Interviewer: The target is a YgiT-type zinc finger domain-containing protein from Eubacteriales.

Target sequence: MKIIKCLFCSKPTTLHNINVQKKIKGKVITLTGAPVYYCQPCNETFQAKETQEVFRYISDRGLDEKLILFNYDDMSKKLY

Starting antibody Fv, with heavy (HC) and light (LC) chains each numbered sequentially: VH: EVQLVESGGGLVQPGGSLRLSCAASGFTISSYVMSWVRQAPGKGLEWVSLILAATGIIYYADSVKGRFTISRDNSKNTLYLQMNSLRAEDTAVYYCARLDKEGTTVFFLVWGQGTLVTVSS VL: DIQMTQSPSSLSASVGDRVTITCQASQDIDKHLNWYQQKPGKAPKLLIYDATTLQTGVPSRFSGSGSGTDFTFTISSLQPEDIATYYCQQLRNGPITFGQGTKVEIK

A model of the two together, with the target as the first chain:
């Protein structure tokens, strides 16, 4: 398991699964249960690479034209 | 339109003080990590300071620690750099910049035009 | 602190030439390396982030590669508008640091 460190303070982050939002073509798309790395000292979050890949999949396949709410685990299974 | 505009540069004597301002438009500065980056004439880029979005935690380069203070006024959507005990080596164009995040990386995406600070007798 | 060393410090090349700039980090920075272009009298502009990813709107002749400590920036076919100084920059640990820059000119 790779330990992700905060880019600002270099301390270890913790993995959380939270709702992440991204604006795509003027609409706010919500991805539930998406992995992020949280730095408690800085109170900063960094999206996991996998979260960005899922958003890219949603946009590339035009799924954002039909829906505004997606579940990470459901989308991840389709991608991998 | 997203824009950063620096002001407050000028000529100052060694040991003097100067306050730089960076007015932001098109976004809310408290939602982003904001930073100052400087460039001495004919030289490369040097990071100076940054302030984190939510916490307001501040980091400084060693070369300015104890002499410079970064701050923001969210009601004016403006970032500041108070520079005290100025030295000749502080002579530079000072850029205000917004950091953006993508995945697990961070980068300077939005830059101002810069303001020149000259520290000379 | 992490030191970033760019090579070369300057270069001259002809239009259409392949240009390669290298950047070496003093410690492992994984892929947390960005490349910026700065034209004379202007603020820097992000070209590549995360070592290899082109920023939106950046021409495909620009590319980046590498991870760990050794990184390469390439212009596949140099154009007149690419006259600029190029900087690598890391944000992995501690203070943010830039390479010293590489000035690219047309001969």
């Amino acid at each position: 398991m790779k330990i992700i460190k905060c880019l600002f303070c270099s301390k270890p982050t913790t993995l959380h699964n939270i709702n992440v939002q991204k604006k795509i073509k003027g609409k706010v798309i919500t991805l539930t249960g998406a992995p992020v790395y949280y730095c408690q000292p800085c109170n900063e979050t960094f999206q996991a690479k996998e979260t960005q890949e899922v958003f890219r999949y949603i946009s590339d396949r035009g799924l954002d034209e039909k829906l505004i709410l997606f579940n990470y685990d459901d989308m991840s299974k389709k991608l991998y | 339109e997203v824009q950063l505009v620096e002001s407050g540069g000028g000529l100052v004597q060694p040991g003097g003080s100067l306050r730089l301002s960076c007015a932001a438009s098109g976004f809310t500065i408290s939602s982003y990590v904001m930073s100052w980056v400087r460039q001495a004439p004919g030289k490369g880029l040097e990071w100076v300071s940054l302030i984190l979005a939510a916490t307001g935690i501040i980091y400084y380069a060693d070369s300015v620690k104890g002499r410079f203070t970064i701050s923001r006024d969210n009601s004016k959507n403006t970032l500041y750099l108070q520079m005290n005990s100025l030295r000749a080596e502080d002579t530079a164009v000072y850029y205000c910049a917004r950091l953006d995040k993508e995945g697990t990386t961070v980068f300077f995406l939005v830059w101002g035009q810069g303001t020149l600070v000259t520290v000379s007798s | 602190d992490i030191q970033m060393t760019q090579s070369p410090s300057s270069l001259s090349a002809s239009v259409g030439d392949r240009v390669t700039i290298t950047c070496q980090a003093s410690q492992d920075i994984d892929k947390h390396l960005n490349w910026y272009q700065q034209k004379p009298g202007k603020a820097p502009k992000l070209l590549i982030y995360d070592a290899t990813t082109l920023q939106t709107g950046v021409p495909s002749r620009f590319s980046g590669s590498g991870s760990g400590t050794d990184f390469t920036f390439t212009i596949s076919s140099l154009q007149p508008e690419d006259i600029a100084t190029y900087y690598c920059q890391q944000l992995r640990n501690g203070p943010i640091t830039f390479g010293q820059g590489t000035k690219v000119e047309i001969k």

Designer: All structures and binding effects here are predicted by computation, not measured in a laboratory.

Interviewer: What happens with HC Thr55 to Tyr and HC Thr104 to Tyr?

Designer: The variant ranks higher and becomes the current lead. In CDR-H2, Tyr55 extends threonine's contact with target Cys42 to Pro41 and Asn43. In CDR-H3, where threonine only grazed the target, Tyr104 packs against Ile4, Leu7 and Phe46 and hydrogen-bonds to the Lys5 backbone. Either ring's greater reach could explain the gain.

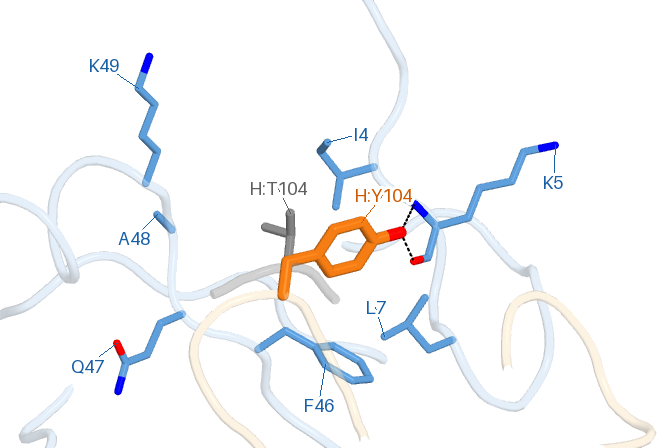
HC Thr104 to Tyr near target Ile4, Lys5, Leu7 and Phe46, with the old side chain gray, the new orange and the target blue. Only one of the repeated predictions is pictured each time, with dashes for its possible hydrogen bonds; some don't hold up in repeat predictions, and the text doesn't count them.

Interviewer: And HC Ala54 to Met with HC Tyr104 to Leu?

Designer: That ranks lower. Met54, like alanine, just brushes target Asn43. Leu104 keeps Ile4 and Phe46 and adds Tyr37, but loses Leu7 and the Lys5 bond, which its side chain cannot form. HC Tyr55 also slips off target Pro41 and Cys42.

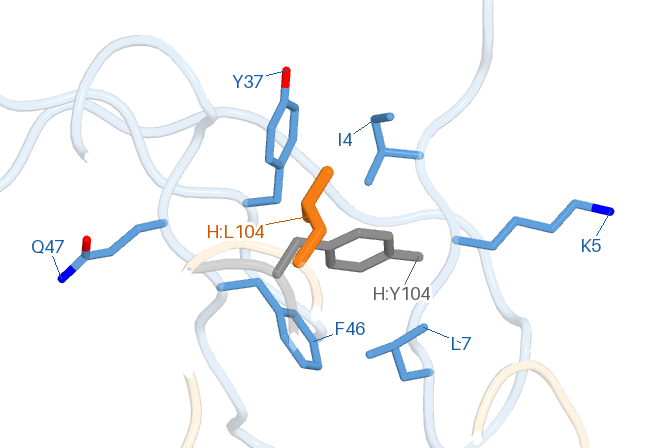
HC Tyr104 to Leu near target Ile4, Tyr37 and Phe46.

Interviewer: What about HC Tyr104 to Thr and HC Thr105 to Ser?

Designer: The predicted effect is strongly negative, with no reliable pose. Thr105 hardly met the target, so I suspect the missing tyrosine.

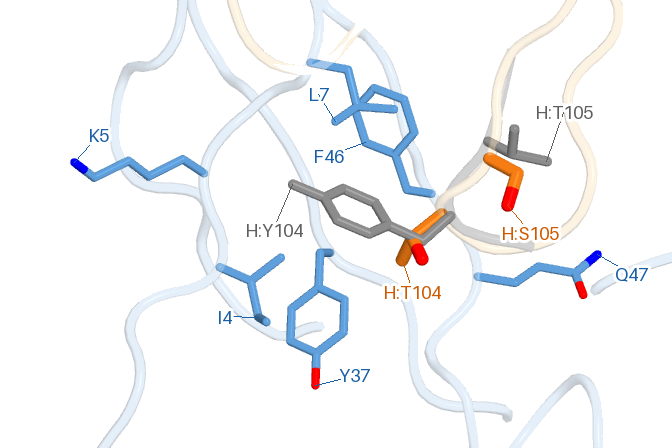
HC Tyr104 to Thr and Thr105 to Ser near target Leu7 and Phe46.

Interviewer: HC Leu52 to Ile, with LC Asn93 to Met?

Designer: It ranks far lower, and its placement is uncertain. Leu52 rests on target Phe8 and Cys42, where isoleucine's earlier branch may fit poorly. Methionine also lacks the amide of Asn93, which hydrogen-bonds to target Ser10.

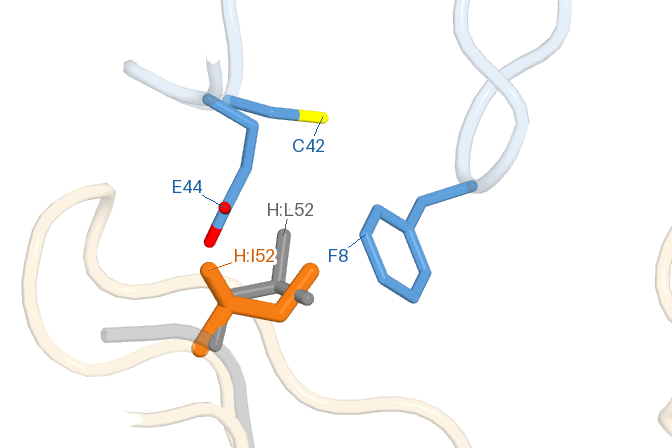
HC Leu52 to Ile, overlaid on the earlier pose, near target Phe8 and Cys42.

Interviewer: How about HC Ile57 to Leu and LC Leu91 to Tyr?

Designer: Again the variant ranks far lower, without a dependable pose. Ile57 skims target Pro41 and Cys42, while Leu91 in CDR-L3 sits against target Leu7. Tyrosine might crowd that spot, though this is a guess.

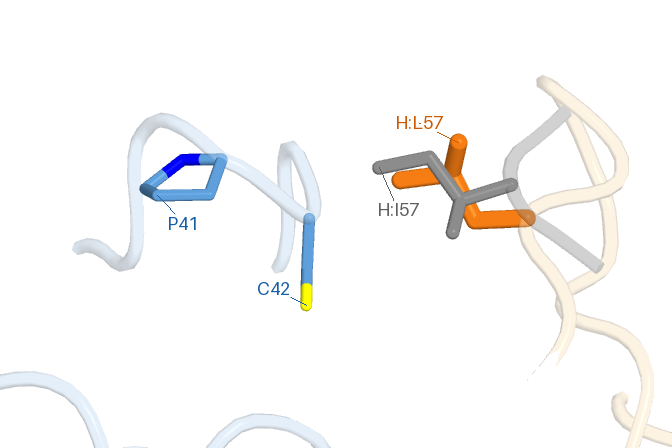
HC Ile57 to Leu near target Pro41 and Cys42.

Interviewer: HC Leu52 to Val, together with HC Val106 to Lys?

Designer: The predicted effect is sharply negative, and no trustworthy complex emerges. Valine shortens the side chain facing target Phe8 and Cys42. Lysine brings charge to where Val106 meets hydrophobic Leu7 and Phe8, probably a costly place to bury it.

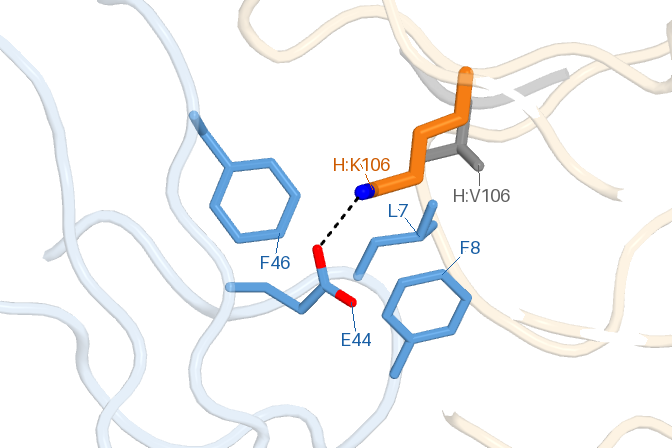
HC Val106 to Lys near target Leu7, Phe8 and Phe46.

Interviewer: What do HC Ala54 to Ser and LC Thr53 to Tyr do?

Designer: Their predicted effect is positive, making this the current lead. Serine's hydroxyl turns a glancing contact with target Asn43 into a hydrogen bond. In CDR-L2, Tyr53 lies against target Arg56, where threonine had no stable partner; aromatic rings often pair well with arginine. HC Tyr104 also gains a backbone bond to target Gln47, and HC Val106 packs against target Phe46.

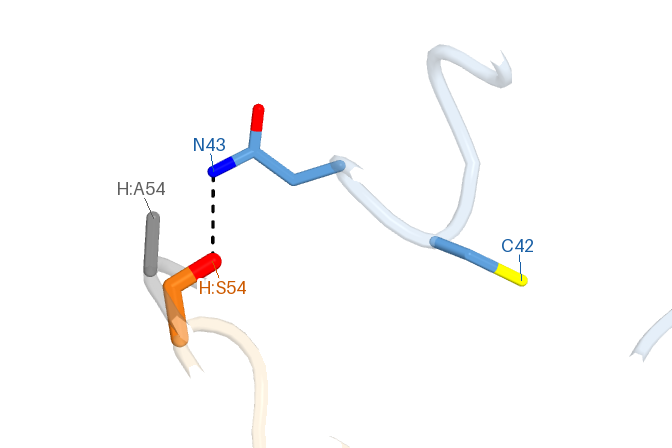
HC Ala54 to Ser near target Cys42 and Asn43.

Interviewer: Now HC Leu52 to Val with HC Ser54 to His?

Designer: This one ranks lower. Val52 leaves target Phe8 and Cys42 for Glu44, and His54 loses the Asn43 bond. HC Tyr55 and Ile57 come off target Cys42 too, and new packing by HC Leu50 and Tyr59 apparently cannot compensate.

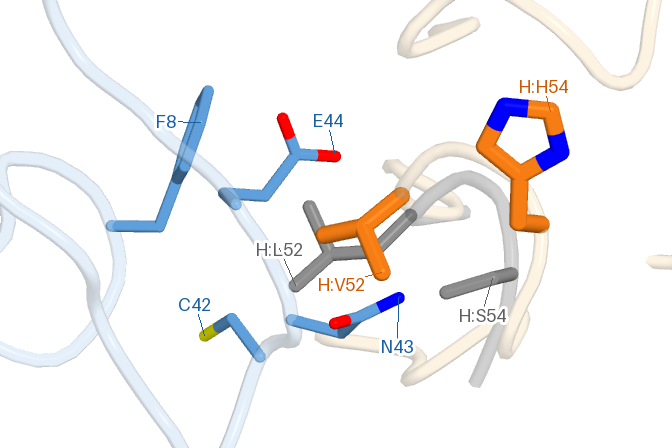
HC Leu52 to Val and Ser54 to His near target Phe8, Cys42, Asn43 and Glu44.

Interviewer: HC Tyr104 to Val and HC Val106 to Leu?

Designer: The pair ranks far lower, leaving the pose unresolved. Both positions cover target Leu7 and Phe46, so shrinking one and enlarging the other may spoil the fit.

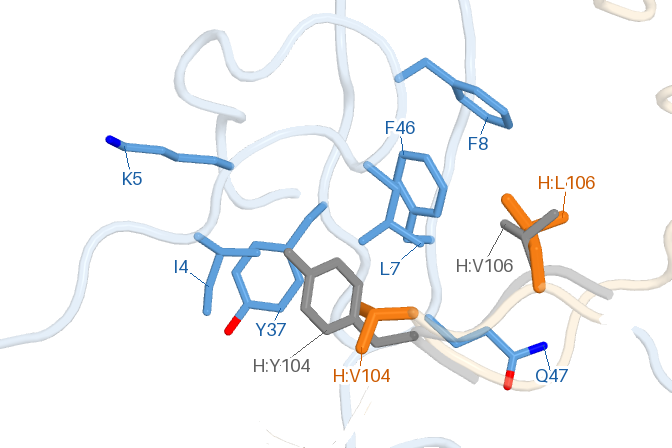
HC Tyr104 to Val and Val106 to Leu near target Leu7, Phe8 and Phe46.

Interviewer: And HC Tyr55 to His with HC Tyr104 to Leu?

Designer: That has a large negative predicted effect. His55 hydrogen-bonds to target Asn43 but gives up Pro41 and Cys42. Leu104 holds Ile4 and Phe46 but loses Leu7 and Lys5, and the loop's backbone bonds to Gln47 disappear.

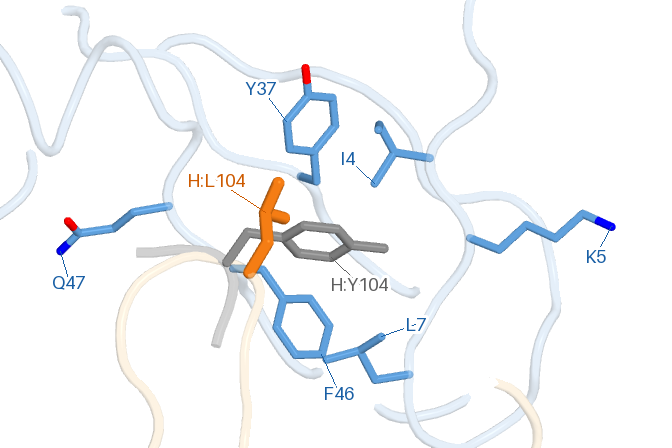
HC Tyr104 to Leu near target Ile4, Leu7 and Phe46.

Interviewer: What about HC Gly103 to Tyr and HC Tyr104 to Asp?

Designer: It ranks far lower. Tyr103 retains glycine's backbone bond to target Gln47 and adds packing on Gln52. Asp104 loses tyrosine's packing and hydrogen bonds, and a short, charged side chain seems ill suited to that hydrophobic patch.

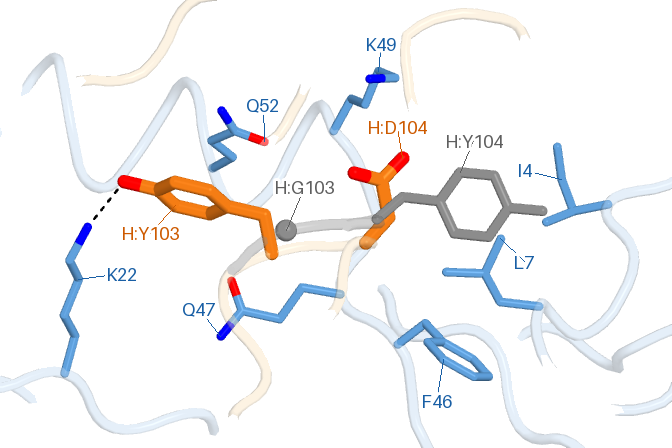
HC Gly103 to Tyr and Tyr104 to Asp near target Phe46, Gln47 and Gln52.

Interviewer: HC Gly103 to Ser, plus HC Thr105 to Pro?

Designer: The predicted effect is heavily negative, with no credible pose. Both mutations restrict the backbone, perhaps distorting the stretch that pairs with target Gln47.

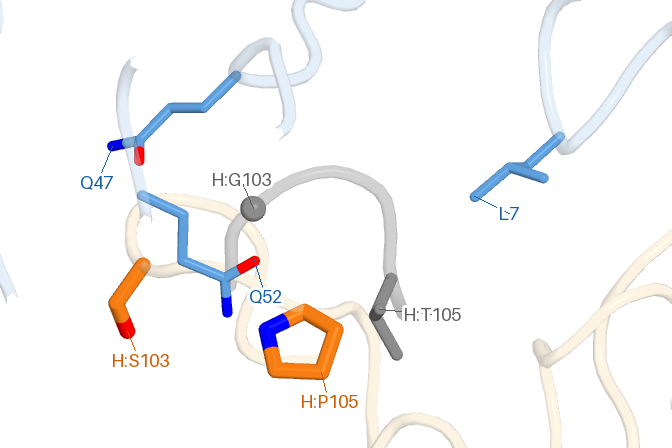
HC Gly103 to Ser and Thr105 to Pro, overlaid on the earlier pose, near target Leu7 and Gln47.

Interviewer: How do HC Tyr55 to Thr and HC Tyr104 to Trp fare?

Designer: They rank far lower. Thr55 no longer reaches target Pro41. Trp104 packs against Ile4, Tyr37 and Phe46, yet loses Leu7 and the bonds to Lys5 and Gln47. A large ring alone may not be enough there.

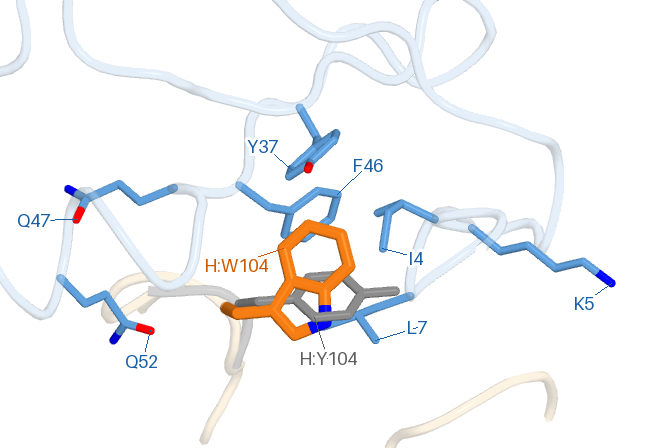
HC Tyr104 to Trp near target Ile4, Tyr37 and Phe46.

Interviewer: HC Tyr59 to Phe with LC Lys31 to Thr?

Designer: This ranks higher and is now the current lead. Tyr59 only skirted target Phe8 and Cys9, whereas Phe59 packs against them, perhaps settling closer without the hydroxyl. Lys31 had no lasting contact, and Thr31 grazes target Lys49. Removing a positive charge nearby might also help.

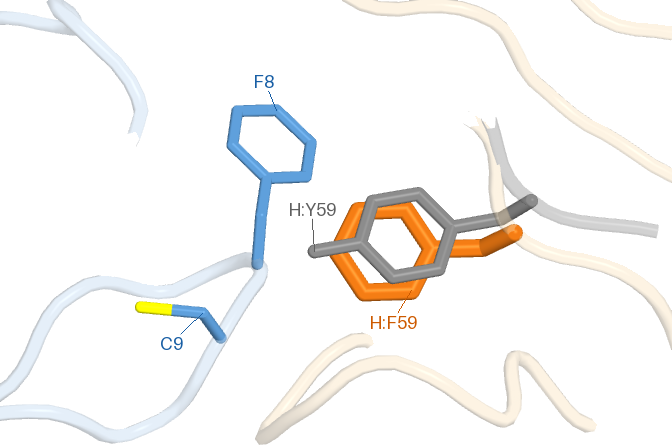
HC Tyr59 to Phe near target Phe8 and Cys9.

Interviewer: And HC Ile57 to Arg with HC Tyr104 to Thr?

Designer: The variant ranks far lower. Arg57 keeps target Cys42 and adds Pro41, but Thr104 packs only against Ala48, giving up tyrosine's whole network. HC Lys101 also loses target Phe46.

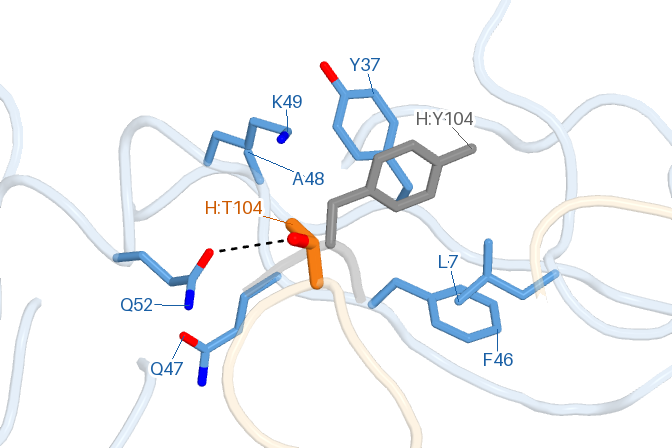
HC Tyr104 to Thr near target Leu7, Phe46 and Ala48.

Interviewer: What about HC Lys101 to Arg and LC Tyr53 to Gln?

Designer: The predicted effect is negative. Arg101 preserves the salt bridge to target Glu44 and the bond to the Thr45 backbone, but not the Phe46 packing. Gln53 trades packing on target Arg56 for a hydrogen bond, while LC Tyr49 loses its own bond to that arginine. Polar contacts apparently don't replace the lost packing.

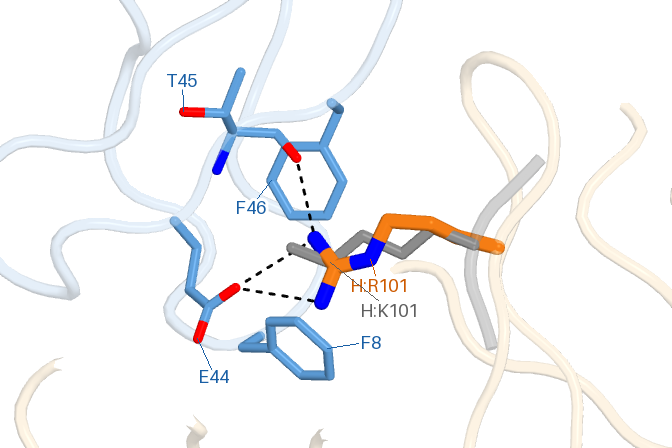
HC Lys101 to Arg near target Glu44, Thr45 and Phe46.

Interviewer: HC Ser54 to Ile and LC Leu91 to Met?

Designer: It ranks about level, so the current lead stays. Ile54 drops the bond to target Asn43, Met91 moves from Leu7 to Phe8, and HC Tyr55 loses target Pro41 and Cys42. The contacts don't explain why this costs so little.

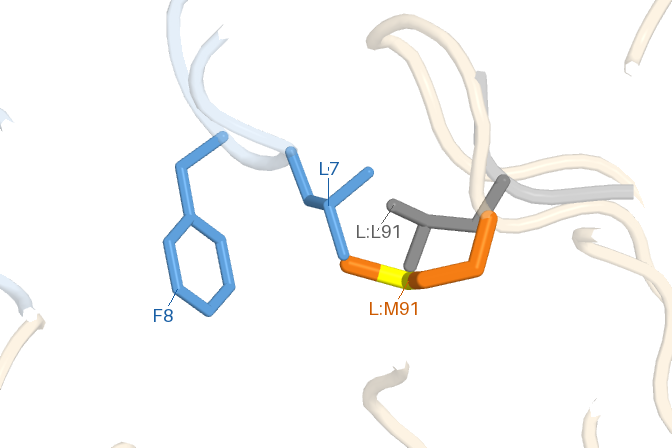
LC Leu91 to Met near target Leu7 and Phe8.

Interviewer: And LC Asp50 to Glu with LC Tyr53 to His?

Designer: That ranks lower. The longer Glu50 forms a salt bridge with target Lys49, which aspartate scarcely reached, and His53 adds a hydrogen bond to the packing on Arg56. LC Leu91 loses target Leu7, but the contacts leave the drop largely unexplained.

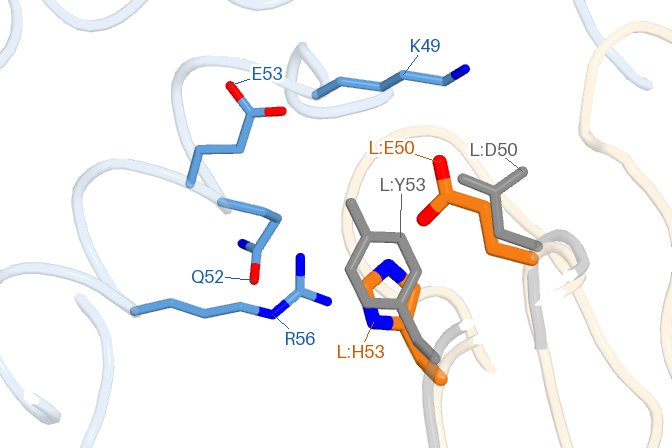
LC Asp50 to Glu and Tyr53 to His near target Lys49 and Arg56.

Interviewer: Which design is best overall?

Designer: The one carrying HC Ser54, Tyr55, Phe59 and Tyr104 with LC Thr31 and Tyr53. It ranks far higher than the start, with a confidently predicted interface.

Its sequence: VH: EVQLVESGGGLVQPGGSLRLSCAASGFTISSYVMSWVRQAPGKGLEWVSLILASYGIIFYADSVKGRFTISRDNSKNTLYLQMNSLRAEDTAVYYCARLDKEGYTVFFLVWGQGTLVTVSS VL: DIQMTQSPSSLSASVGDRVTITCQASQDIDTHLNWYQQKPGKAPKLLIYDATYLQTGVPSRFSGSGSGTDFTFTISSLQPEDIATYYCQQLRNGPITFGQGTKVEIK

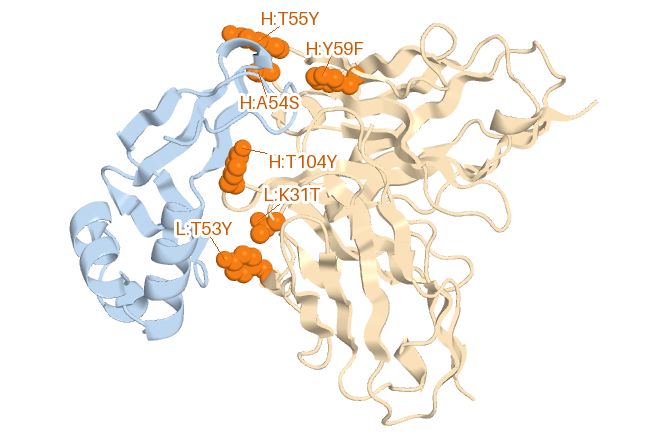
The final complex, with the target pale blue, the binder pale orange and changed side chains as orange spheres.

Interviewer: What does this target want from a binder?

Designer: The predictions favor close hydrophobic cover of target Leu7, Phe8 and Phe46, supplied by HC Leu52, Phe59, Tyr104, Val106 and LC Leu91. Tyrosine at HC 104 combines that packing with a bond to the target's Lys5 backbone, and every variant replacing it ranks lower. Around the patch, they favor HC Tyr55 over target Pro41 and Cys42, HC Lys101 pairing with target Glu44, and LC Tyr53 against target Arg56. HC Ser54 bonds to target Asn43, though that bond may be dispensable.

Because mutations come in pairs, individual preferences remain inferences. Still, the predictions argue against charge at HC 104 or 106, branching close to the backbone at HC 52, stiffening the loop around HC Gly103, and trading snug packing for extra polar contacts.